Binder design against a Tsuneonella DUF4082 protein

The target was a DUF4082 domain-containing protein from Tsuneonella, possibly a single domain of it.

Target sequence: MGVQRTLDATRDGASFAMPGPTRAQGHVHAVTVPVGSLEGASRITLRYRIDAAPGTRFYGQENGGPGWLSLFIQQRGDNWTAKGRYSTYRWYSPDNRIANLSPGTHTVSIGLDEDWNAVVAHKALKNPAAFREALANAGSVGFVFGSSSGLGHGVYATAPTRFTILDFRID

Starting minibinder sequence: MIIITGTEEIGALYSIKYEEDGEEKTAYILKIKNISILSQLKAYFPNHEVKQLSDTTFEIKEKE

Folding the sequences together gives this model.
Amino acid sequence: MGVQRTLDATRDGASFAMPGPTRAQGHVHAVTVPVGSLEGASRITLRYRIDAAPGTRFYGQENGGPGWLSLFIQQRGDNWTAKGRYSTYRWYSPDNRIANLSPGTHTVSIGLDEDWNAVVAHKALKNPAAFREALANAGSVGFVFGSSSGLGHGVYATAPTRFTILDFRID
Amino acid sequence: MIIITGTEEIGALYSIKYEEDGEEKTAYILKIKNISILSQLKAYFPNHEVKQLSDTTFEIKEKE
């Protein structure tokens, strides 16, 4: 499910090999880190590098659609069901902020005043109290890999690929 | 009780040296820039008291 891959401790930053060249070799779902309250925070920024040959593609494990990266915020105490009160315990990048995976160095920087997506298709701007509660009671943050079938449902790469986290910041 | 005997920044990670059962071990956690290492440790140990002893050392023990 949302199994976090072990990060390599290197002088170049946190990195891991992305699974491939087909879905048969596995997939990667998420990189998350515990946090306390994000009350008063304004922005989350991730800078990352994907080392792979030009032409390398990234696909969703479930549907073979284009591979995406989304930022991720999880409220403390989430039970992963998305049912009842838990329908607003996980939040993902706004639609226009979801990144297509491609080789190179990239930056994703998203304001906490933007229209984030709850796990059950609720929008932050139409559900501001629920989003504020998730921030005030945050338990983990990070980013997830997926496609249109589910933002954290996993991706794989078509050629040897290394993903390196260059910087992760919360302002 | 865990005693963190040293911390070091390595790229986007903190390298954490600690003592457990008389043996020194090393763990790695993703660094969140603009959030102190003390705050990150408290998030990793929400049911413990985390006390900073120096710039690089910490004491982690269960809350009463």

All structures and binding effects here are computed estimates that await experimental confirmation.

The variant with isoleucine in place of the binder's Ala43 was predicted to bind far more weakly than the starting design, which served as the template. Ala43, in the binder's helix, rested against Pro34 and Val35 of the target. With isoleucine, no reliable complex could be modelled. A branched side chain may have been too bulky for a spot filled by a methyl group.

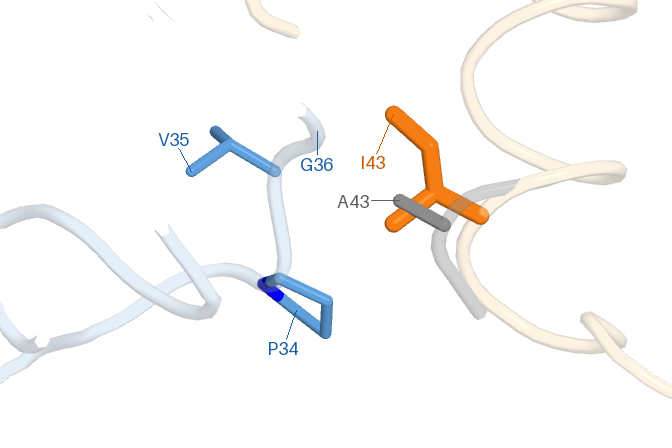
Isoleucine in place of Ala43 near the target's Pro34 and Val35, with the old side chain gray, the new one orange and target residues blue. Dashes in these pictures mark polar contacts in a single prediction; the description keeps to bonds found in a majority of the models.

For predicted binding, arginine in place of Ala43 was highly detrimental. The snug contact with the target's Pro34 and Val35 gave way to an uncertain pose. Arginine is flexible, but also long and charged, and probably suited this nonpolar patch poorly.

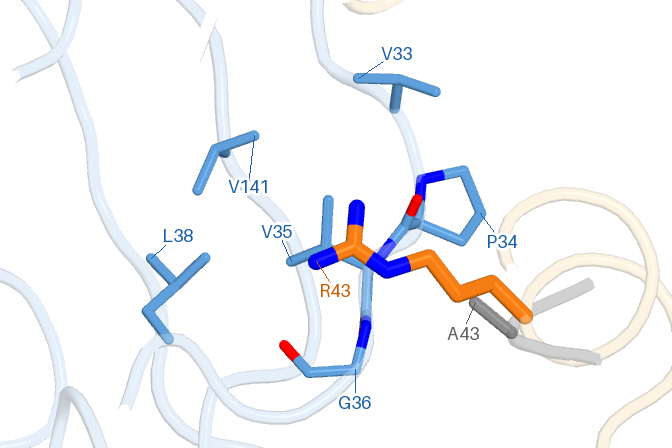
Arginine in place of Ala43, overlaid on the template's pose near target residues Pro34, Val35 and Gly36.

With threonine in place of Ile10 and phenylalanine in place of Ile32, the binder's computed affinity fell sharply. Ile10, in the first strand, had only grazed the target's Thr10, whereas the loop residue Ile32 had nestled among the target's Val33, Phe168, Arg169 and Ile170. The variant had no convincing pose. Crowding by the aromatic ring is plausible, although neither replacement was tested alone.

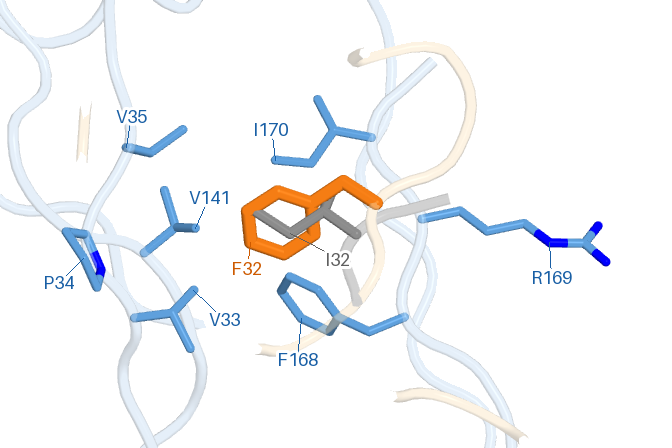
Phenylalanine in place of Ile32, with the target's Val33, Phe168, Arg169 and Ile170.

The predicted verdict on glutamate in place of Gly11 was greatly reduced binding. This loop glycine had brushed Thr10, Arg11 and Gly13 of the target, and the variant could not be placed with confidence. Such light contacts do not explain the loss, but the loop may have needed glycine's small size or backbone freedom.

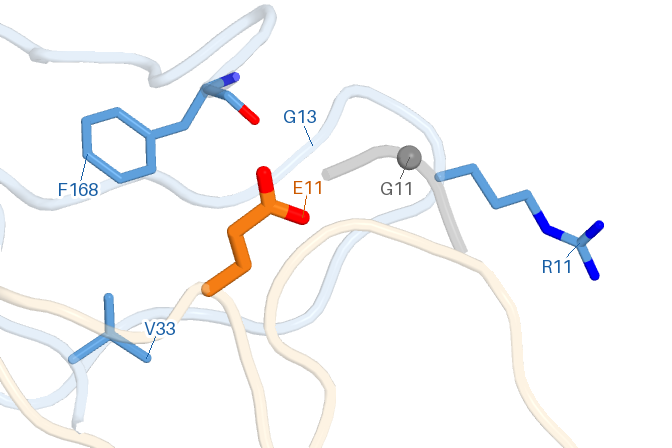
Glutamate in place of Gly11, overlaid on the template's pose near target residues Arg11 and Gly13.

Histidine in place of Ala43 was very harmful to modelled binding. As with isoleucine and arginine, no dependable pose emerged. Three chemically different side chains had now fared alike, suggesting that room against the target's Pro34 and Val35 was the limit.

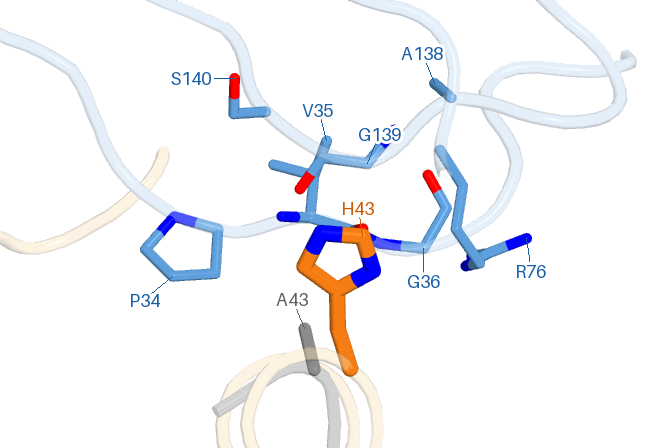
Histidine in place of Ala43, overlaid on the template's pose near the target's Pro34, Val35 and Gly36.

The variant with glutamate in place of Ile35 was expected to bind much more weakly than the template. In the binder's loop, Ile35 had made a hydrophobic contact with the target's Ile170. The variant's binding mode was unresolved, perhaps because a carboxylate is costly to shield from water against a nonpolar partner.

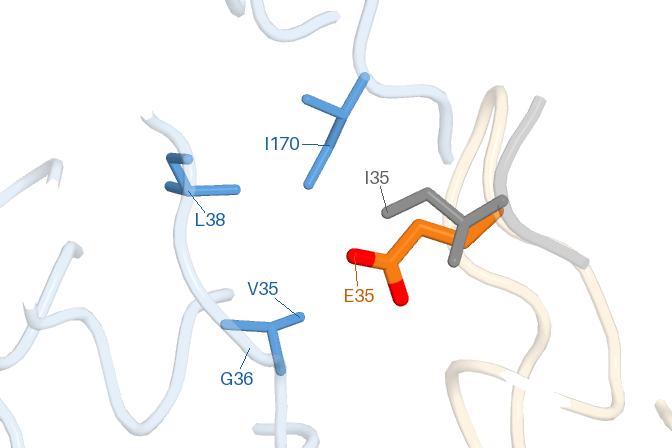
Glutamate in place of Ile35, overlaid on the template's pose near target residues Val35, Leu38 and Ile170.

Phenylalanine in place of Tyr28, together with arginine in place of Ile35, was strongly detrimental to predicted binding. Tyr28, in the third strand, had lain against the target's Ala9, and Ile35 against its Ile170. No trustworthy complex formed in the prediction. A charge at position 35 may again have been unwelcome, but the missing tyrosine hydroxyl could also have mattered.

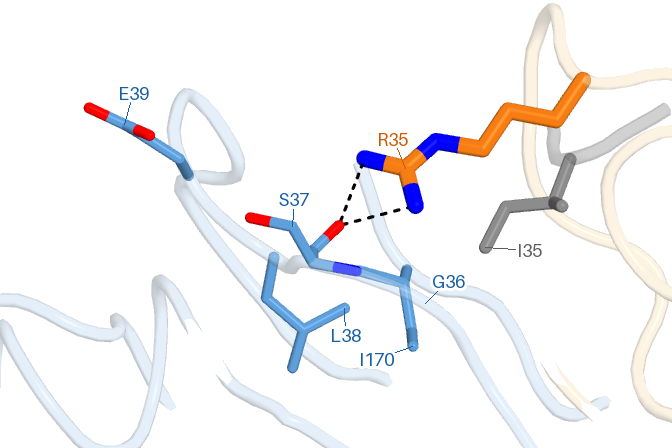
Arginine in place of Ile35, with the target's Leu38, Glu39 and Ile170.

With aspartate in place of Lys33, the estimated affinity dropped steeply. The backbone of this loop lysine had hydrogen-bonded to the backbone of the target's Phe168 and Ile170, while its side chain lay along the target's Arg169 despite their like charges. Reversing the charge might seem attractive, yet it left no credible pose. Aspartate is short and generally poor at strand-like pairing, so it may have sacrificed both the packing and the backbone geometry.

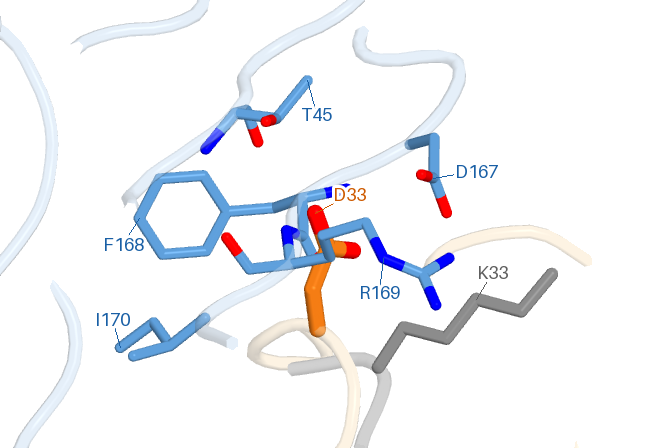
Aspartate in place of Lys33, overlaid on the template's pose near the target's Asp167, Phe168, Arg169 and Ile170.

For leucine in place of both Asn34 and Tyr44, the computed verdict was much reduced binding. The loop residue Asn34 had hydrogen-bonded to the target's Asp171, and Tyr44, in the helix, had covered the target's Val33 and Pro34. The variant's pose was uncertain. Leucine offers neither a polar group nor a broad ring, but the two effects could not be separated.

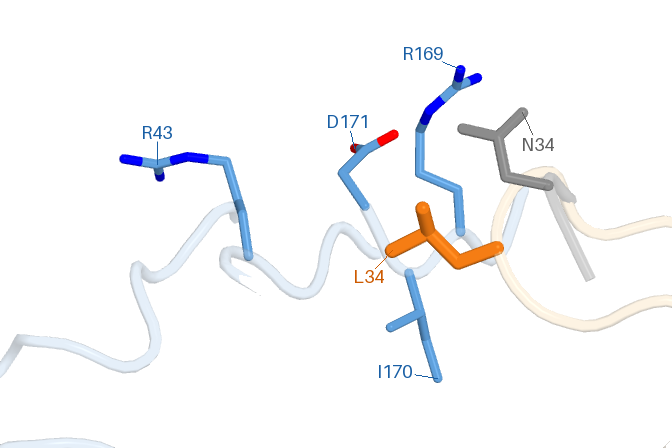
Leucine in place of Asn34, overlaid on the template's pose near target residues Arg169, Ile170 and Asp171.

Leucine in place of Ile16, combined with isoleucine in place of Leu30, was beneficial to predicted binding. Position 16, in the second strand, had no consistent contact with the target before or after. In the third strand, Leu30 had touched the target's Val33, Ile165 and Phe168; isoleucine kept the first two and traded Phe168 for Leu7. The binder's Tyr44 also lost contact with the target's Val33. These shifts did not clearly explain the gain or show which replacement caused it. Both were carried into the new template.

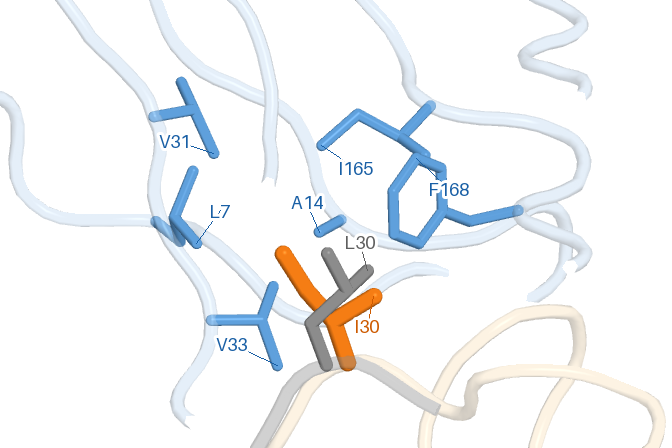
Isoleucine in place of Leu30, among the target's Leu7, Val33, Ile165 and Phe168.

The variant with glutamine in place of Ala43 was predicted to bind far less well than this template. Glutamine kept the contacts with the target's Pro34 and Val35, reached its Gly36 and hydrogen-bonded to that residue's backbone. However, the binder's Lys33 lost its backbone hydrogen bond to the target's Ile170. The larger side chain may have nudged the binder out of position, gaining local contacts at the expense of the backbone pairing.

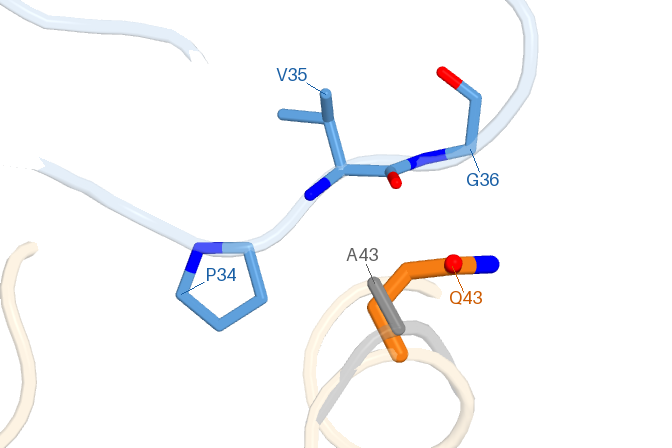
Glutamine in place of Ala43, with target residues Pro34, Val35 and Gly36.

For modelled binding, proline in place of Ala12 was neutral. The loop alanine had skimmed the target's Asp12, Gly13 and Ile165 to Asp167, whereas proline sat firmly against its Gly13, Ala14 and Ile165. The binder's Glu8 gained a salt bridge to the target's Arg11, and the binder's Ile10 settled onto the target's Thr10. Meanwhile, the binder's Leu13 and Ile30 lost contact with the target's Gly13 and Ile165, respectively. Gains and losses apparently cancelled, and the template kept alanine.

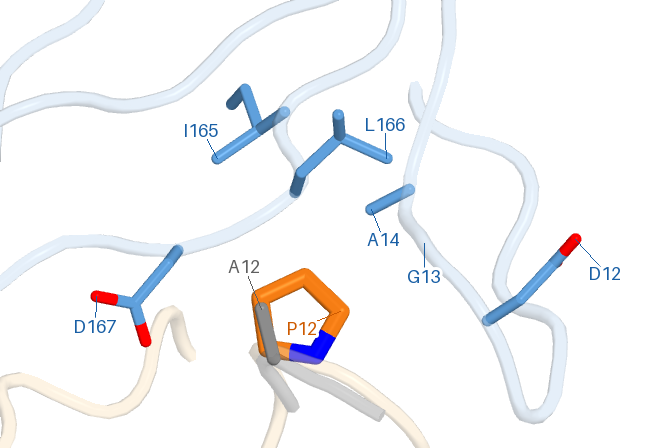
Proline in place of Ala12, with the target's Gly13, Ala14 and Ile165.

With tyrosine in place of Ile30, the computed affinity fell a long way. Isoleucine had fitted among the target's Leu7, Val33 and Ile165, but tyrosine yielded no well-defined complex. Its large ring and polar hydroxyl were probably hard to accommodate in this hydrophobic site.

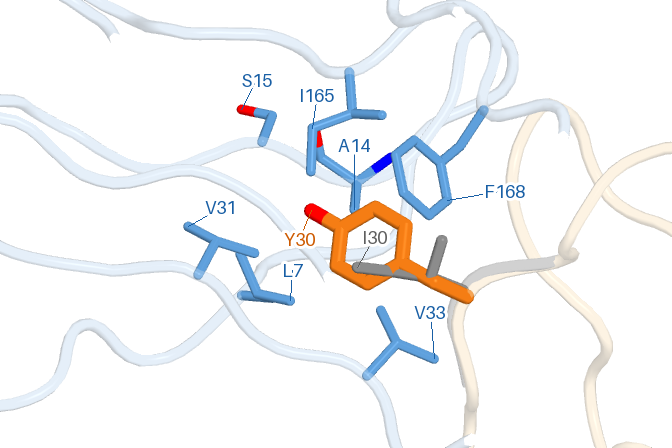
Tyrosine in place of Ile30, overlaid on the template's pose among target residues Leu7, Val33, Ile165 and Phe168.

The predicted verdict on glycine in place of Asn34 was improved binding. Glycine gave up the hydrogen bond to the target's Asp171 and only grazed its Ile170. Elsewhere, the binder's Ala12 settled against the target's Ile165, while the binder's Leu13 left the target's Gly13. The hydrogen bond thus appeared dispensable. Glycine can adopt backbone angles that strain other residues, leucine included, and may have eased the loop into place. This variant became the template.

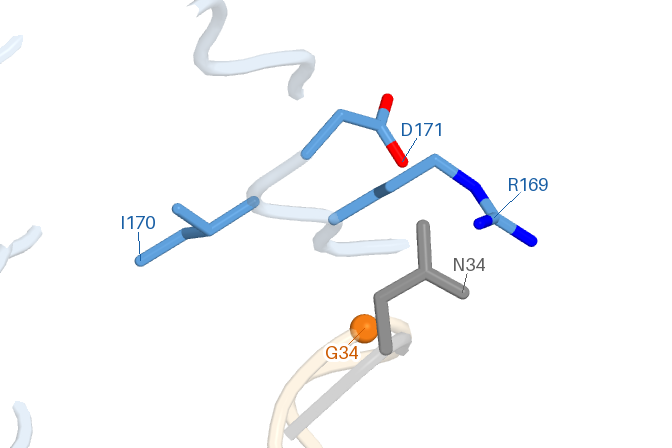
Glycine in place of Asn34, near the target's Arg169, Ile170 and Asp171.

Leucine in place of Ile30, a return to the starting residue, was inconsequential for predicted binding. In this template isoleucine touched the target's Leu7 and Val33, while leucine touched its Val33, Ile165 and Phe168. Either aliphatic shape seemed to fit, a further reason not to credit the earlier paired gain to Ile30 alone. Isoleucine was retained.

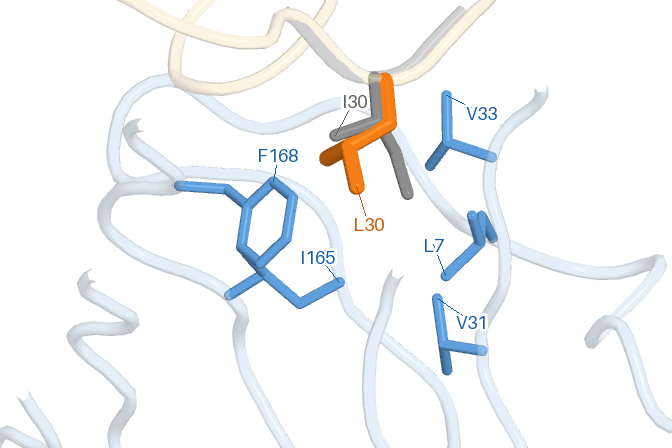
Leucine in place of Ile30, among target residues Leu7, Val33, Ile165 and Phe168.

The variant with valine in place of Thr7 was expected to bind on par with the template. Neither side chain, in the binder's first strand, made lasting contact with the target, so exchanging a hydroxyl for a methyl group probably mattered little. Threonine stayed.

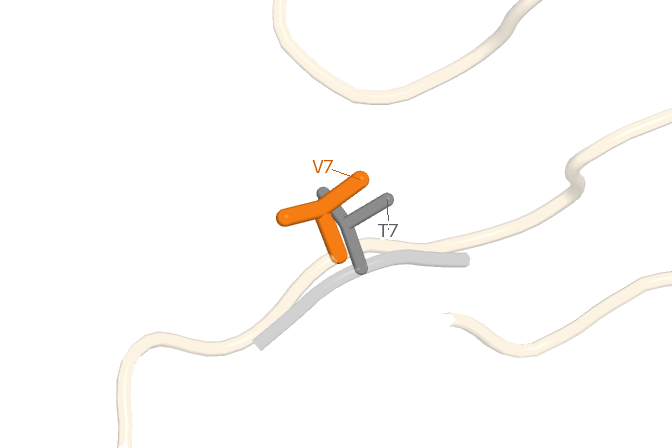
Valine in place of Thr7, with no target residue close enough to be drawn.

The best design overall carried Leu16, Ile30 and Gly34. It had a confidently modelled interface and was predicted to bind far better than the starting design.

Final sequence: MIIITGTEEIGALYSLKYEEDGEEKTAYIIKIKGISILSQLKAYFPNHEVKQLSDTTFEIKEKE

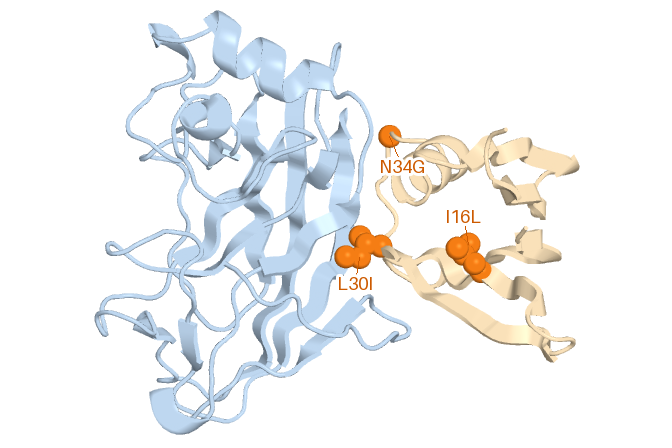
The final complex, with the target pale blue, the binder pale orange and side chains that differ from the start as orange spheres.

The predictions favored a binder that covered the target's hydrophobic strands with closely fitting side chains and paired with its backbone. Binder position 30 suited isoleucine or leucine against the target's Val33, while Ile32 met the target's Val33, Phe168 and Ile170, and Ile35 also rested on Ile170. The binder's Lys33 hydrogen-bonded through its backbone to the target's Phe168 and Ile170 and, in the final design, formed a salt bridge with the target's Asp167. Glycine was preferred at binder position 34, and small alanine at 43 against the target's Pro34 and Val35. The binder's Ala12 (on target Ile165), Leu13 (on Ala9 and Ala14), Tyr28 (on Ala9) and Tyr44 (on Pro34) completed the interface.

The predictions argued against larger residues at binder position 43, tyrosine at 30, and acidic residues at 11, 33 or 35. Phenylalanine at 28 or 32, threonine at 10, arginine at 35 and leucine at 34 or 44 were disfavored only in pairs, so their individual effects remained uncertain.